# Designing a Minibinder Against an SseB N-Terminal Domain Protein

The target is an SseB protein N-terminal domain-containing protein from the bacterium Nocardioides exalbidus. The binder is a minibinder, a small protein of 65 residues.

Target sequence: MRALDTMAELADRLRQHDIHPIVPAADDLSAPLTPAQLVEVKREASRLHFAHIRDPRTSALVVVNPDRHGTPSYVGPNTFAEIAVAFADERAIYLLHDIPTEYEDELRAWGARSFLGSQDGLVSAVAEMKPRDHRHR

Starting binder sequence: MSEEELKEIKKYFKEKGLEKLVKKPDGRPKAFIAILKFYMENGIPYSFAKAFKALNYLIEEFKKQ

This is the structural model for those sequences.
């Protein structure tokens, strides 16, 4: 299953709610970059993603966490770091699938909500959120 | 990734005057970041693999010019 296809579908359904869906990192296939350049782009991409999560208009971080390589509801380290940023800035954390066991204690403590694969449930939960500063723009 | 999406990225690079970033290897990091900004500004989900494919596409497209 392609997580990007699921995310594109969710992004379209959620567009009106200033929600920033994220996708787990895909395998690196072919990069036209030197190793030093790859480090540079990973650093800058992280700054862009964190700035996007921290944008005052962002209401929630939505994580598409399908099973990966036999790991149920997979959340990788990069995605977990993004979730921590969302928690730090008091944004809602929504997981499309279950809460992964590796980070269960943290994610439950941080108030993450799981939707057991239900896109309709997730979209409904987002629709019930109070808009963040939408009426001033 | 659709051919329409790649055409839109190429148009974005032309409109922003970013073609020079992909003509030499030392500009590629900035070109990659511009691709990410394009995806983020248009609400298009991406992965690094998708963005690398777009970068490779632009490198080849702007060699022809």
């Amino acid at each position: 299953m392609r997580a990007l296809d699921t995310m594109a579908e969710l992004a379209d359904r959620l567009r009106q709610h200033d929600i920033h869906p994220i996708v787990p990192a895909a395998d690196d296939l072919s990069a036209p970059l030197t190793p030093a350049q790859l480090v540079e782009v990973k650093r800058e991409a992280s700054r862009l993603h964190f700035a996007h999560i921290r944008d005052p208009r962002t209401s929630a971080l939505v994580v598409v966490n399908p099973d990966r390589h036999g790991t149920p509801s997979y959340v990788g380290p990069n995605t977990f770091a993004e979730i921590a940023v969302a928690f730090a800035d008091e944004r809602a954390i929504y997981l499309l699938h279950d809460i992964p066991t590796e980070y269960e204690d943290e994610l439950r403590a941080w108030g993450a909500r799981s939707f057991l694969g239900s896109q309709d449930g997730l979209v409904s939960a987002v629709a019930e959120m109070k808009p963040r500063d939408h009426r001033h723009r | 990734m659709s051919e329409e999406e790649l055409k839109e990225i190429k148009k974005y690079f032309k409109e922003k005057g970013l073609e020079k970033l992909v003509k030499k290897p030392d500009g590629r990091p900035k070109a990659f970041i511009a691709i990410l900004k394009f995806y983020m500004e248009n609400g298009i989900p991406y992965s690094f693999a998708k963005a690398f494919k777009a970068l490779n596409y632009l490198i080849e497209e702007f060699k022809k010019q």

The site on the target is built mostly from helices. One stretch supplies Leu4, Met7, Ala8 and Ala11, and another runs from Gln37 to His52. Between them in sequence come the strand residue Asp18 and loops that include Arg15, His17 and the segment from Leu29 to Leu33. The surface is mixed: nonpolar residues such as Val41, Ala45 and Leu48 sit among charged or polar ones such as Glu40, Glu44 and His49.

The starting binder meets this site with its third and fourth helices and the loop joining them. Helix 3 lies against the target's Gln37 to His52 helix. Pro45 in the loop meets Met7, Ala8 and Ala11, while helix 4 reaches the Leu29 to Leu33 loop, chiefly through Phe52, Leu55, Asn56 and Ile59.

All structures and outcomes here are computed: a structure prediction model judged each change at the interface, and nothing was measured in a lab. Whether any of these designs really binds is unknown. Each variant is compared with the reference, the best design so far.

## Leu36Phe

Leu36 is in binder helix 3, where it rests against the target's Ala45. The substitution keeps the position nonpolar but makes it larger and aromatic.

The change is computed to be neutral, about level with the starting design, which stays the reference. Phe36 keeps Ala45 and also reaches Leu48, while the binder's Ile33 picks up Val41. One nonpolar side chain has replaced another on a nonpolar patch, which may be why so little changes.

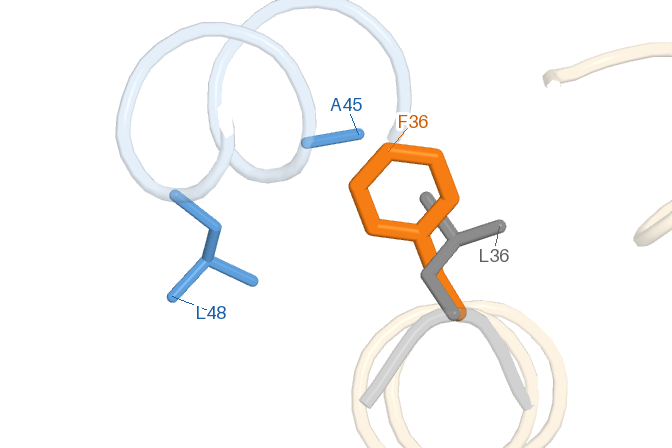
Leu36Phe beside target residues Ala45 and Leu48, with the old side chain in gray, the new one in orange and the target's residues in blue. The close-ups each come from a single predicted structure, whose polar contacts are dashed; the text follows the consensus of the predictions, so the two can differ.

## Ile33Met/Phe52Gln

This variant changes both binding helices. Ile33, in helix 3, touches the target's Glu44. Phe52, in helix 4, lies against Ala31, Pro32, Leu33 and Leu38, a largely nonpolar pocket. Methionine is longer and more flexible than isoleucine; glutamine swaps an aromatic ring for a polar amide.

The predicted effect of the pair is negative, and the reference is unchanged. Met33 gains Ala45 and Leu48, but Gln52 keeps only Ala31 and Pro32. Binder residues Phe32 and Leu55 move onto Leu33, and Phe48 onto Val41, without rescuing the result. A polar side chain is probably a poor match for the pocket around Phe52, though the pair was not separated here.

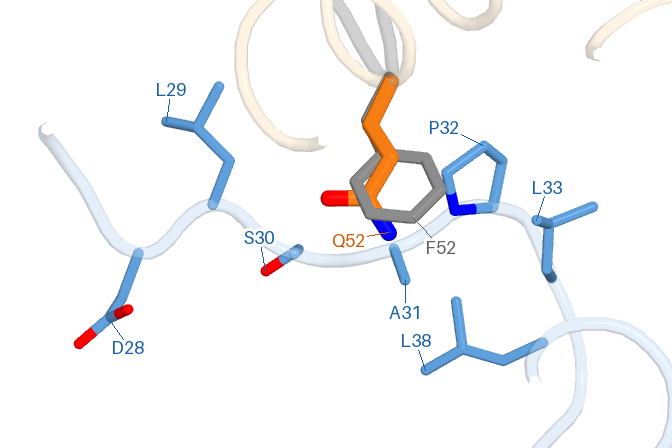
Phe52Gln beside the target's Leu29 to Leu33 loop and Leu38.

## Asp26Asn

Asp26 is near the start of helix 3 and only grazes the target's Gln37. Asparagine is almost the same size but carries no charge.

This substitution is predicted to be harmless: the variant ranks level with the reference, which remains in place. Asn26 grazes Gln37 just as the aspartate did. With so slight a contact on either side of the change, there was probably little to gain or lose.

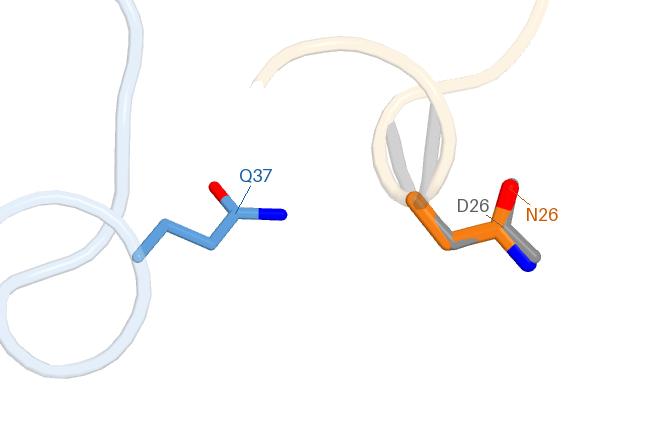
Asp26Asn beside target residue Gln37.

## Gly43Lys

Gly43 sits in the loop between helices 3 and 4. Having no side chain, it makes only a passing contact with the target's Ala11. Lysine adds a long, positively charged side chain.

The substitution is computed to be favorable, a plain improvement, so Gly43Lys is carried forward into a new reference. Lys43 forms a salt bridge with the target's Asp18, while Phe52 loses its contact with Leu38. The likely reason for the gain is the pairing of opposite charges, and since this was the only edit, the credit belongs to it.

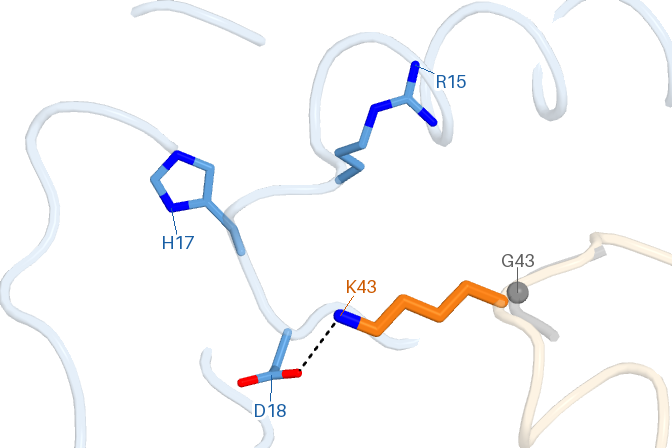
Gly43Lys beside target residues Arg15, His17 and Asp18.

## Lys37Tyr/Lys50Phe

Two lysines become aromatic. Lys37, in helix 3, lies along the target's Leu48. Lys50, in helix 4, scarcely meets Leu4.

The pair is predicted to be strongly harmful, and the reference holds. The model no longer places the binder reliably on the target, so no new contacts can be read for Tyr37 or Phe50. Both edits replace a charged, flexible side chain with a bulky ring, but the result does not show which one matters.

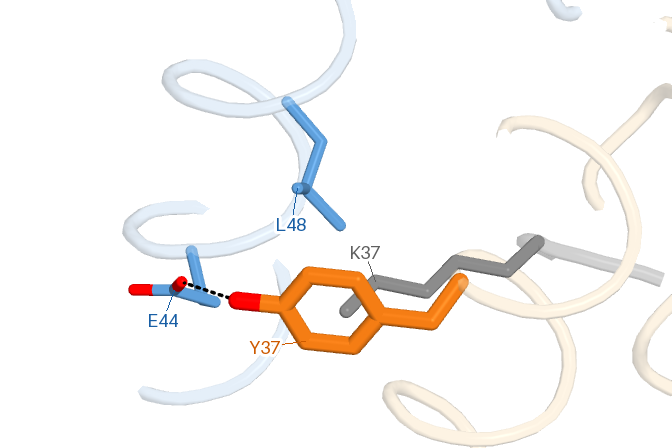
Lys37Tyr beside target residues Glu44 and Leu48.

## Pro25Thr

Pro25 opens the binding stretch of helix 3, and its backbone hydrogen-bonds to the target's Gln37. Threonine is similar in size but has a hydroxyl group and lacks proline's ring.

On its own, this substitution is computed to be unfavorable, and the reference does not change. Yet the backbone hydrogen bond to Gln37 is still there with Thr25. The contacts therefore do not explain the loss.

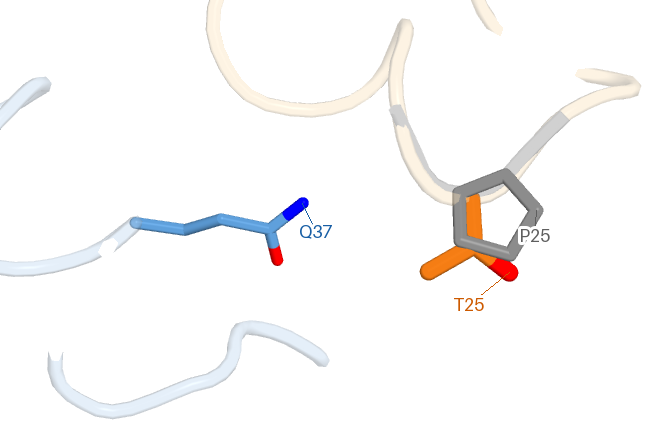
Pro25Thr beside target residue Gln37.

## Phe32Ile/Lys43Ser

Phe32, in helix 3, rests on the target's Val41. Lys43, in the loop, holds the salt bridge to Asp18. Isoleucine is nonpolar but smaller than phenylalanine, and serine is short and uncharged.

The predicted effect is negative, and large; both edits are dropped. Ile32 still touches Val41, but Ser43 has no salt bridge and merely brushes Ala11, Arg15 and His20. Met40 gains His49, while Asn56 and Ile59 both lose Pro32. Losing the charge pair probably contributes, although the share due to Phe32Ile is unknown.

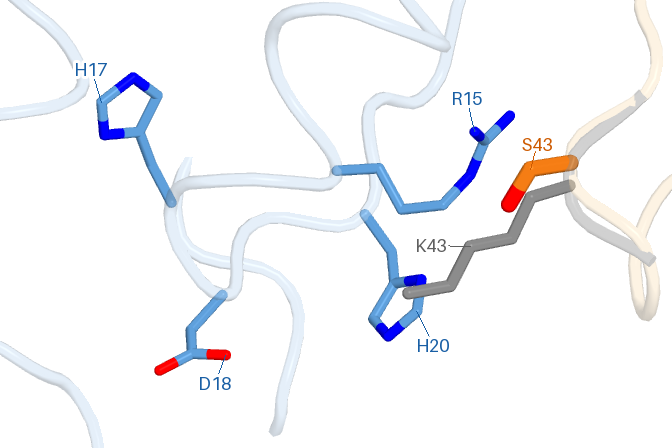
Lys43Ser beside target residues Arg15, His17, Asp18 and His20.

## Lys50Tyr

Here Lys50 is changed alone. In the reference it has only a marginal contact with the target's Leu4, and tyrosine offers a large aromatic side chain in its place.

The variant is predicted to be no better and no worse than the reference, which stays. Tyr50 does settle against Leu4, but the added contact brings no computed benefit. An aromatic residue at this position is thus not harmful in itself, which makes Lys37Tyr the likelier culprit in the earlier pair, though tyrosine is not phenylalanine and the point remains unproven.

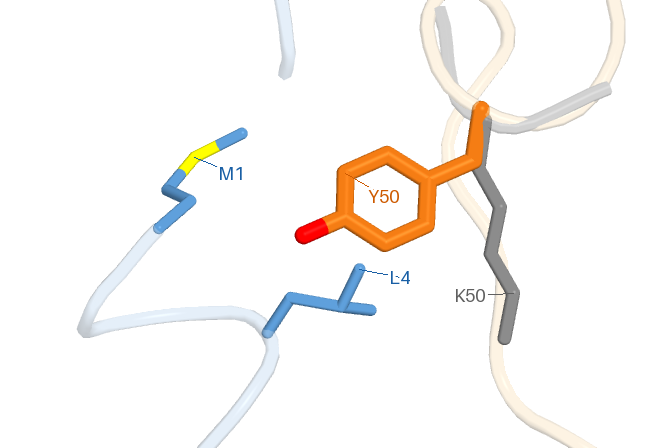
Lys50Tyr beside target residues Met1 and Leu4.

## Pro29Glu/Leu55Arg

Pro29, in helix 3, lies against the target's Gln37 and Glu40. Leu55, in helix 4, touches Pro32. Both nonpolar residues become charged, one negative and one positive.

Together they are computed to be highly unfavorable, leaving the reference as it was. The binder has no dependable placement, so the new side chains' contacts cannot be read. Arg55 would put a charge where leucine met a nonpolar proline, a plausible cost, but the two effects cannot be told apart.

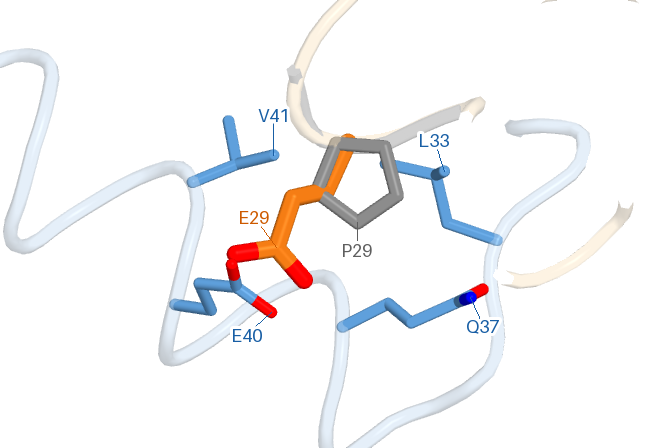
Pro29Glu laid onto the earlier design's pose, beside target residues Leu33, Gln37, Glu40 and Val41.

## Ile33Met/Asn56Glu

Ile33Met returns with a different partner. In the current reference, Ile33 touches the target's Glu44 and Ala45. Asn56, in helix 4, touches Pro32, and glutamate would add a negative charge there.

This pair is predicted to be helpful, a plain step up, and both substitutions are carried forward into the new reference. Met33 keeps Glu44 and Ala45 and adds Leu48, while Glu56 still rests on Pro32. Methionine's longer nonpolar side chain may account for some of the gain, but no variant isolates either edit.

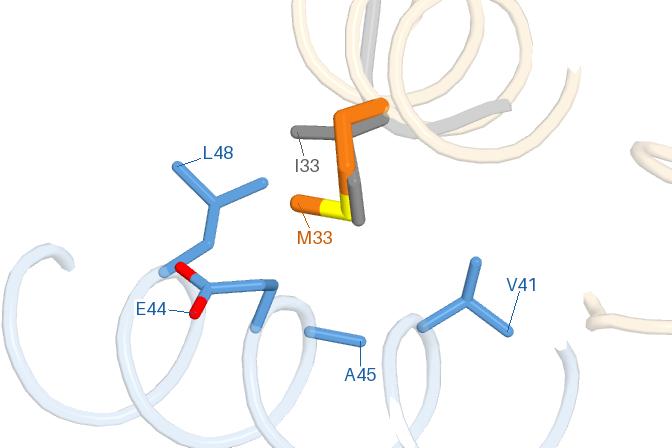
Ile33Met beside target residues Val41, Glu44, Ala45 and Leu48.

## Pro29Trp/Glu56Leu

Pro29 now contacts the target's Gln37, Glu40 and Val41, and Glu56 contacts Pro32. Tryptophan is far larger than proline, and leucine removes the charge just introduced at position 56.

The predicted effect is sharply negative, and the reference stands. Once more the model finds no trustworthy placement, so there are no contacts to interpret. Tryptophan's bulk may not fit where compact Pro29 sits, but Glu56Leu could also be involved.

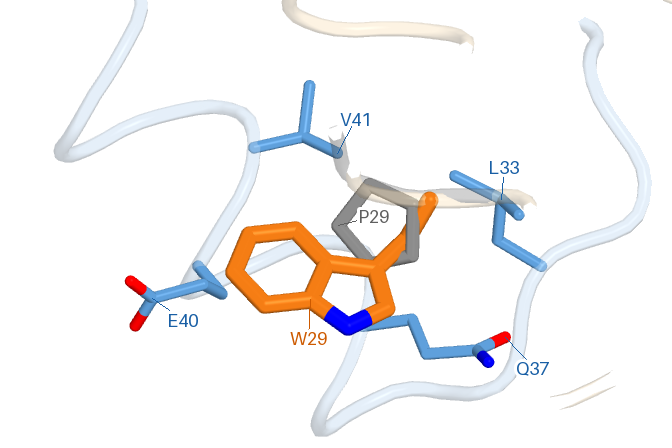
Pro29Trp beside target residues Leu33, Gln37, Glu40 and Val41.

## Phe32Val/Phe48Val

Two aromatic residues are trimmed to valine. Phe32, in helix 3, rests on the target's Val41; Phe48, at the start of helix 4, covers Lys42 and Ala45.

The double change is computed to be very unfavorable, and neither edit is kept. Val32 still meets Val41, but Val48 loses Lys42 and only skims Ala45. Elsewhere, Leu36 loses Leu48, and Lys43 loses a hydrogen bond to the backbone of Arg15. New contacts from Arg28 to Pro32 and Phe52 to Val41, and a hydrogen bond from Tyr46 to His52, do not make up for it. Valine is probably too small to replace phenylalanine's coverage, at one or both positions.

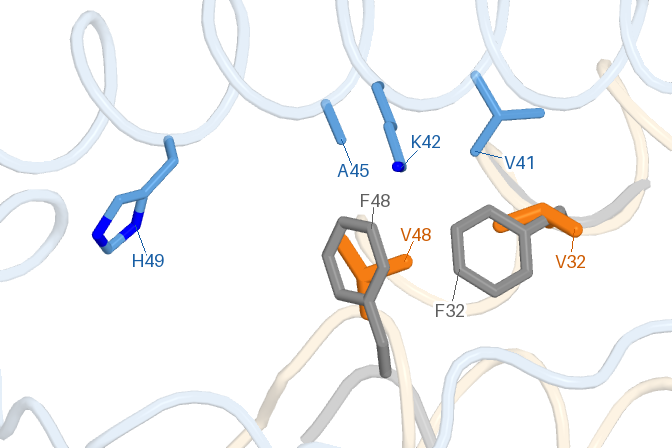
Phe32Val and Phe48Val beside target residues Val41, Lys42, Ala45 and His49.

## Pro29Gln/Phe52Leu

Pro29 again touches Gln37, Glu40 and Val41 on the target, and Phe52 fills the pocket of Ala31, Pro32, Leu33 and Leu38. Glutamine is polar and uncharged; leucine stays nonpolar but has no ring.

The pair is predicted to be severely harmful, so the reference is retained. Gln29 keeps Glu40 and Val41 and even hydrogen-bonds to Glu44, but loses Gln37. Leu52 keeps Ala31 and Leu33 and loses Pro32 and Leu38. Phe32, Met33 and Met40 gain Leu33, Val41 and His49 respectively, whereas Leu36 loses Leu48 and Lys43 loses its bond to Arg15's backbone. Leucine's smaller size may leave the pocket underfilled, though Pro29Gln may share the blame.

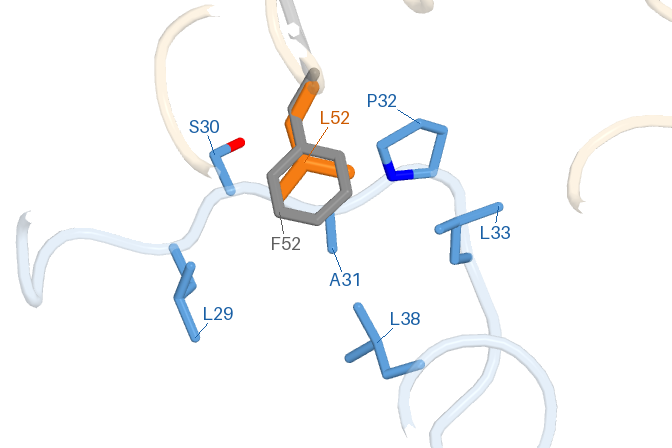
Phe52Leu beside the target's Leu29 to Leu33 loop and Leu38.

## Phe48His/Ala49Tyr

These neighbors open helix 4. Phe48 covers the target's Lys42 and Ala45, and Ala49 sits against Leu29. Histidine is a smaller, more polar ring; tyrosine is much larger than alanine.

The variant is computed to be unfavorable, and the reference carries on unchanged. His48 loses Lys42 and has only faint contact with Ala45 and His49, and Tyr49 finds no lasting contact with the target. Histidine probably covers this patch less well than phenylalanine, but the pair leaves the blame shared.

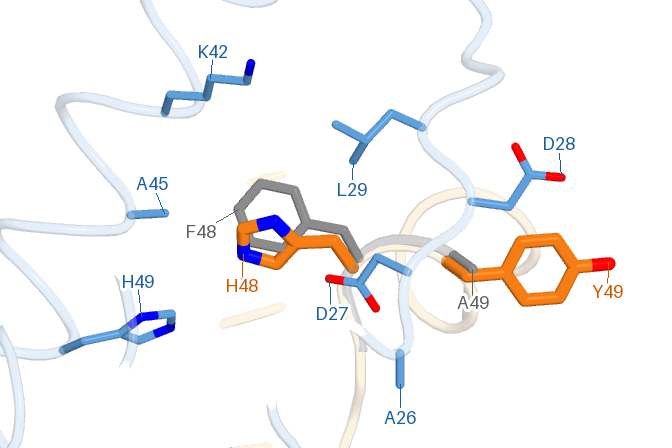
Phe48His and Ala49Tyr beside target residues including Leu29, Lys42, Ala45 and His49.

## Met33Gly/Tyr46Glu

Met33 touches the target's Glu44, Ala45 and Leu48. Tyr46, in the loop, hydrogen-bonds to His49. Glycine removes the methionine side chain altogether, and glutamate replaces an aromatic ring with a negative charge.

A large loss is predicted, and the reference remains. The binder's position becomes too uncertain for contacts to be read. Glycine has no side chain with which to replace methionine's contacts, a likely part of the problem, but Tyr46Glu is not cleared.

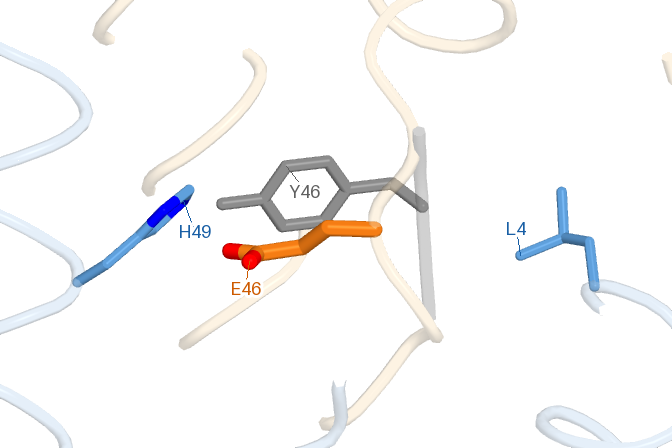
Tyr46Glu laid onto the earlier design's pose, beside target residues Leu4 and His49.

## Ala49Ile

Ala49 is now tested alone. Its small side chain rests on the target's Leu29, and isoleucine would add nonpolar bulk.

The predicted effect is negative, and alanine stays in the reference. Ile49 has a weaker hold on Leu29 than the smaller residue did. The space here is probably tight, so extra size may push the contact away instead of strengthening it.

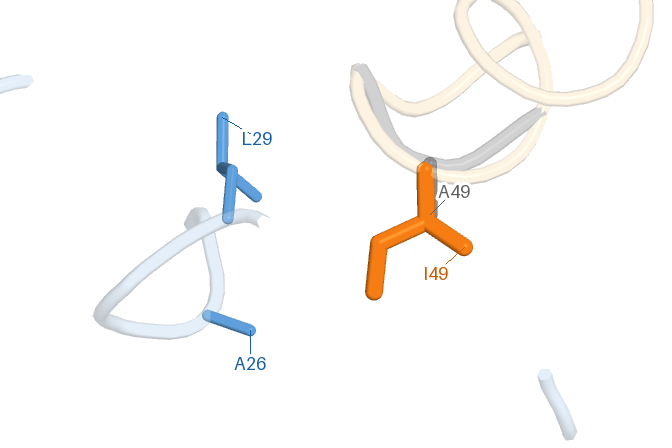
Ala49Ile beside target residues Ala26 and Leu29.

## Arg28Ile/Tyr46Arg

Arg28, in helix 3, uses its side chain to hydrogen-bond to the backbone of the target's Pro32. Tyr46 hydrogen-bonds to His49. Isoleucine is nonpolar, and arginine is long and positively charged.

The combination is predicted to be profoundly harmful, and neither edit is adopted. No reliable pose remains from which to read new contacts. Isoleucine's side chain cannot make Arg28's hydrogen bond, which probably hurts, but Tyr46Arg may matter as well.

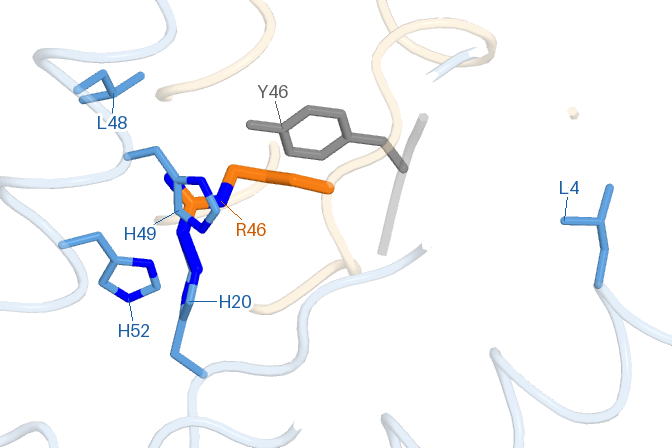
Tyr46Arg beside target residues Leu4, His20, Leu48, His49 and His52.

## The final design

The best design overall is the last reference, which carries Gly43Lys, Ile33Met and Asn56Glu. It is predicted to be far better than the starting design, with a confidently modelled interface. Lys43 pairs with Asp18 and also hydrogen-bonds to the backbones of Arg15 and His17.

Final binder sequence: MSEEELKEIKKYFKEKGLEKLVKKPDGRPKAFMAILKFYMENKIPYSFAKAFKALEYLIEEFKKQ

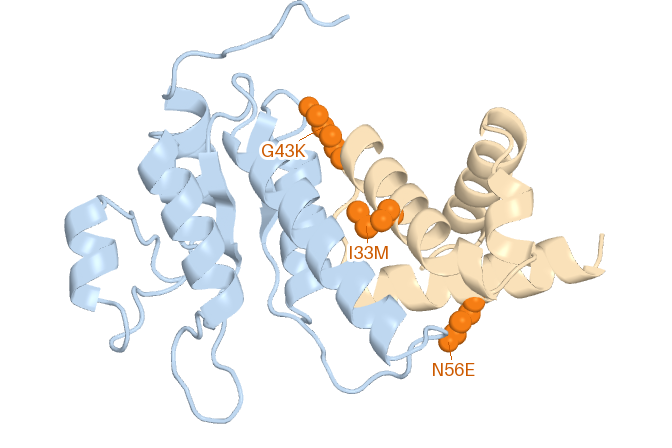
The whole final complex, with the target in pale blue, the binder in pale orange and the side chains that differ from the start as orange spheres.

## What this target wants from a binder

The clearest lesson concerns binder position 43. The predictions favor a positively charged side chain there, facing the target's Asp18: lysine helped on its own, and serine appeared in a much weaker pair.

Along helix 3, they favor a long nonpolar residue at 33, where methionine spans Glu44, Ala45 and Leu48, though its benefit was never separated from that of Glu56. Position 36 accepts either leucine or phenylalanine. Proline is the best choice seen at 25, for reasons the contacts do not show. Every replacement of Pro29 fared badly, whether acidic, polar or aromatic, but always alongside another edit. Arg28 is also best kept for its hydrogen bond, with the same caution.

The predictions favor large aromatic residues at 32, 48 and 52, where smaller or more polar substitutes appeared only in losing pairs. Tyr46 likewise looks worth keeping for its link to His49. Position 49 wants to stay small: isoleucine alone was unfavorable. Positions 26 and 50 are forgiving, at least toward asparagine and tyrosine.

What to avoid, then, is polarity in the pocket around Phe52, bulk against Leu29, and the loss of the charge that meets Asp18. These are computed preferences, and only experiments can show whether they hold.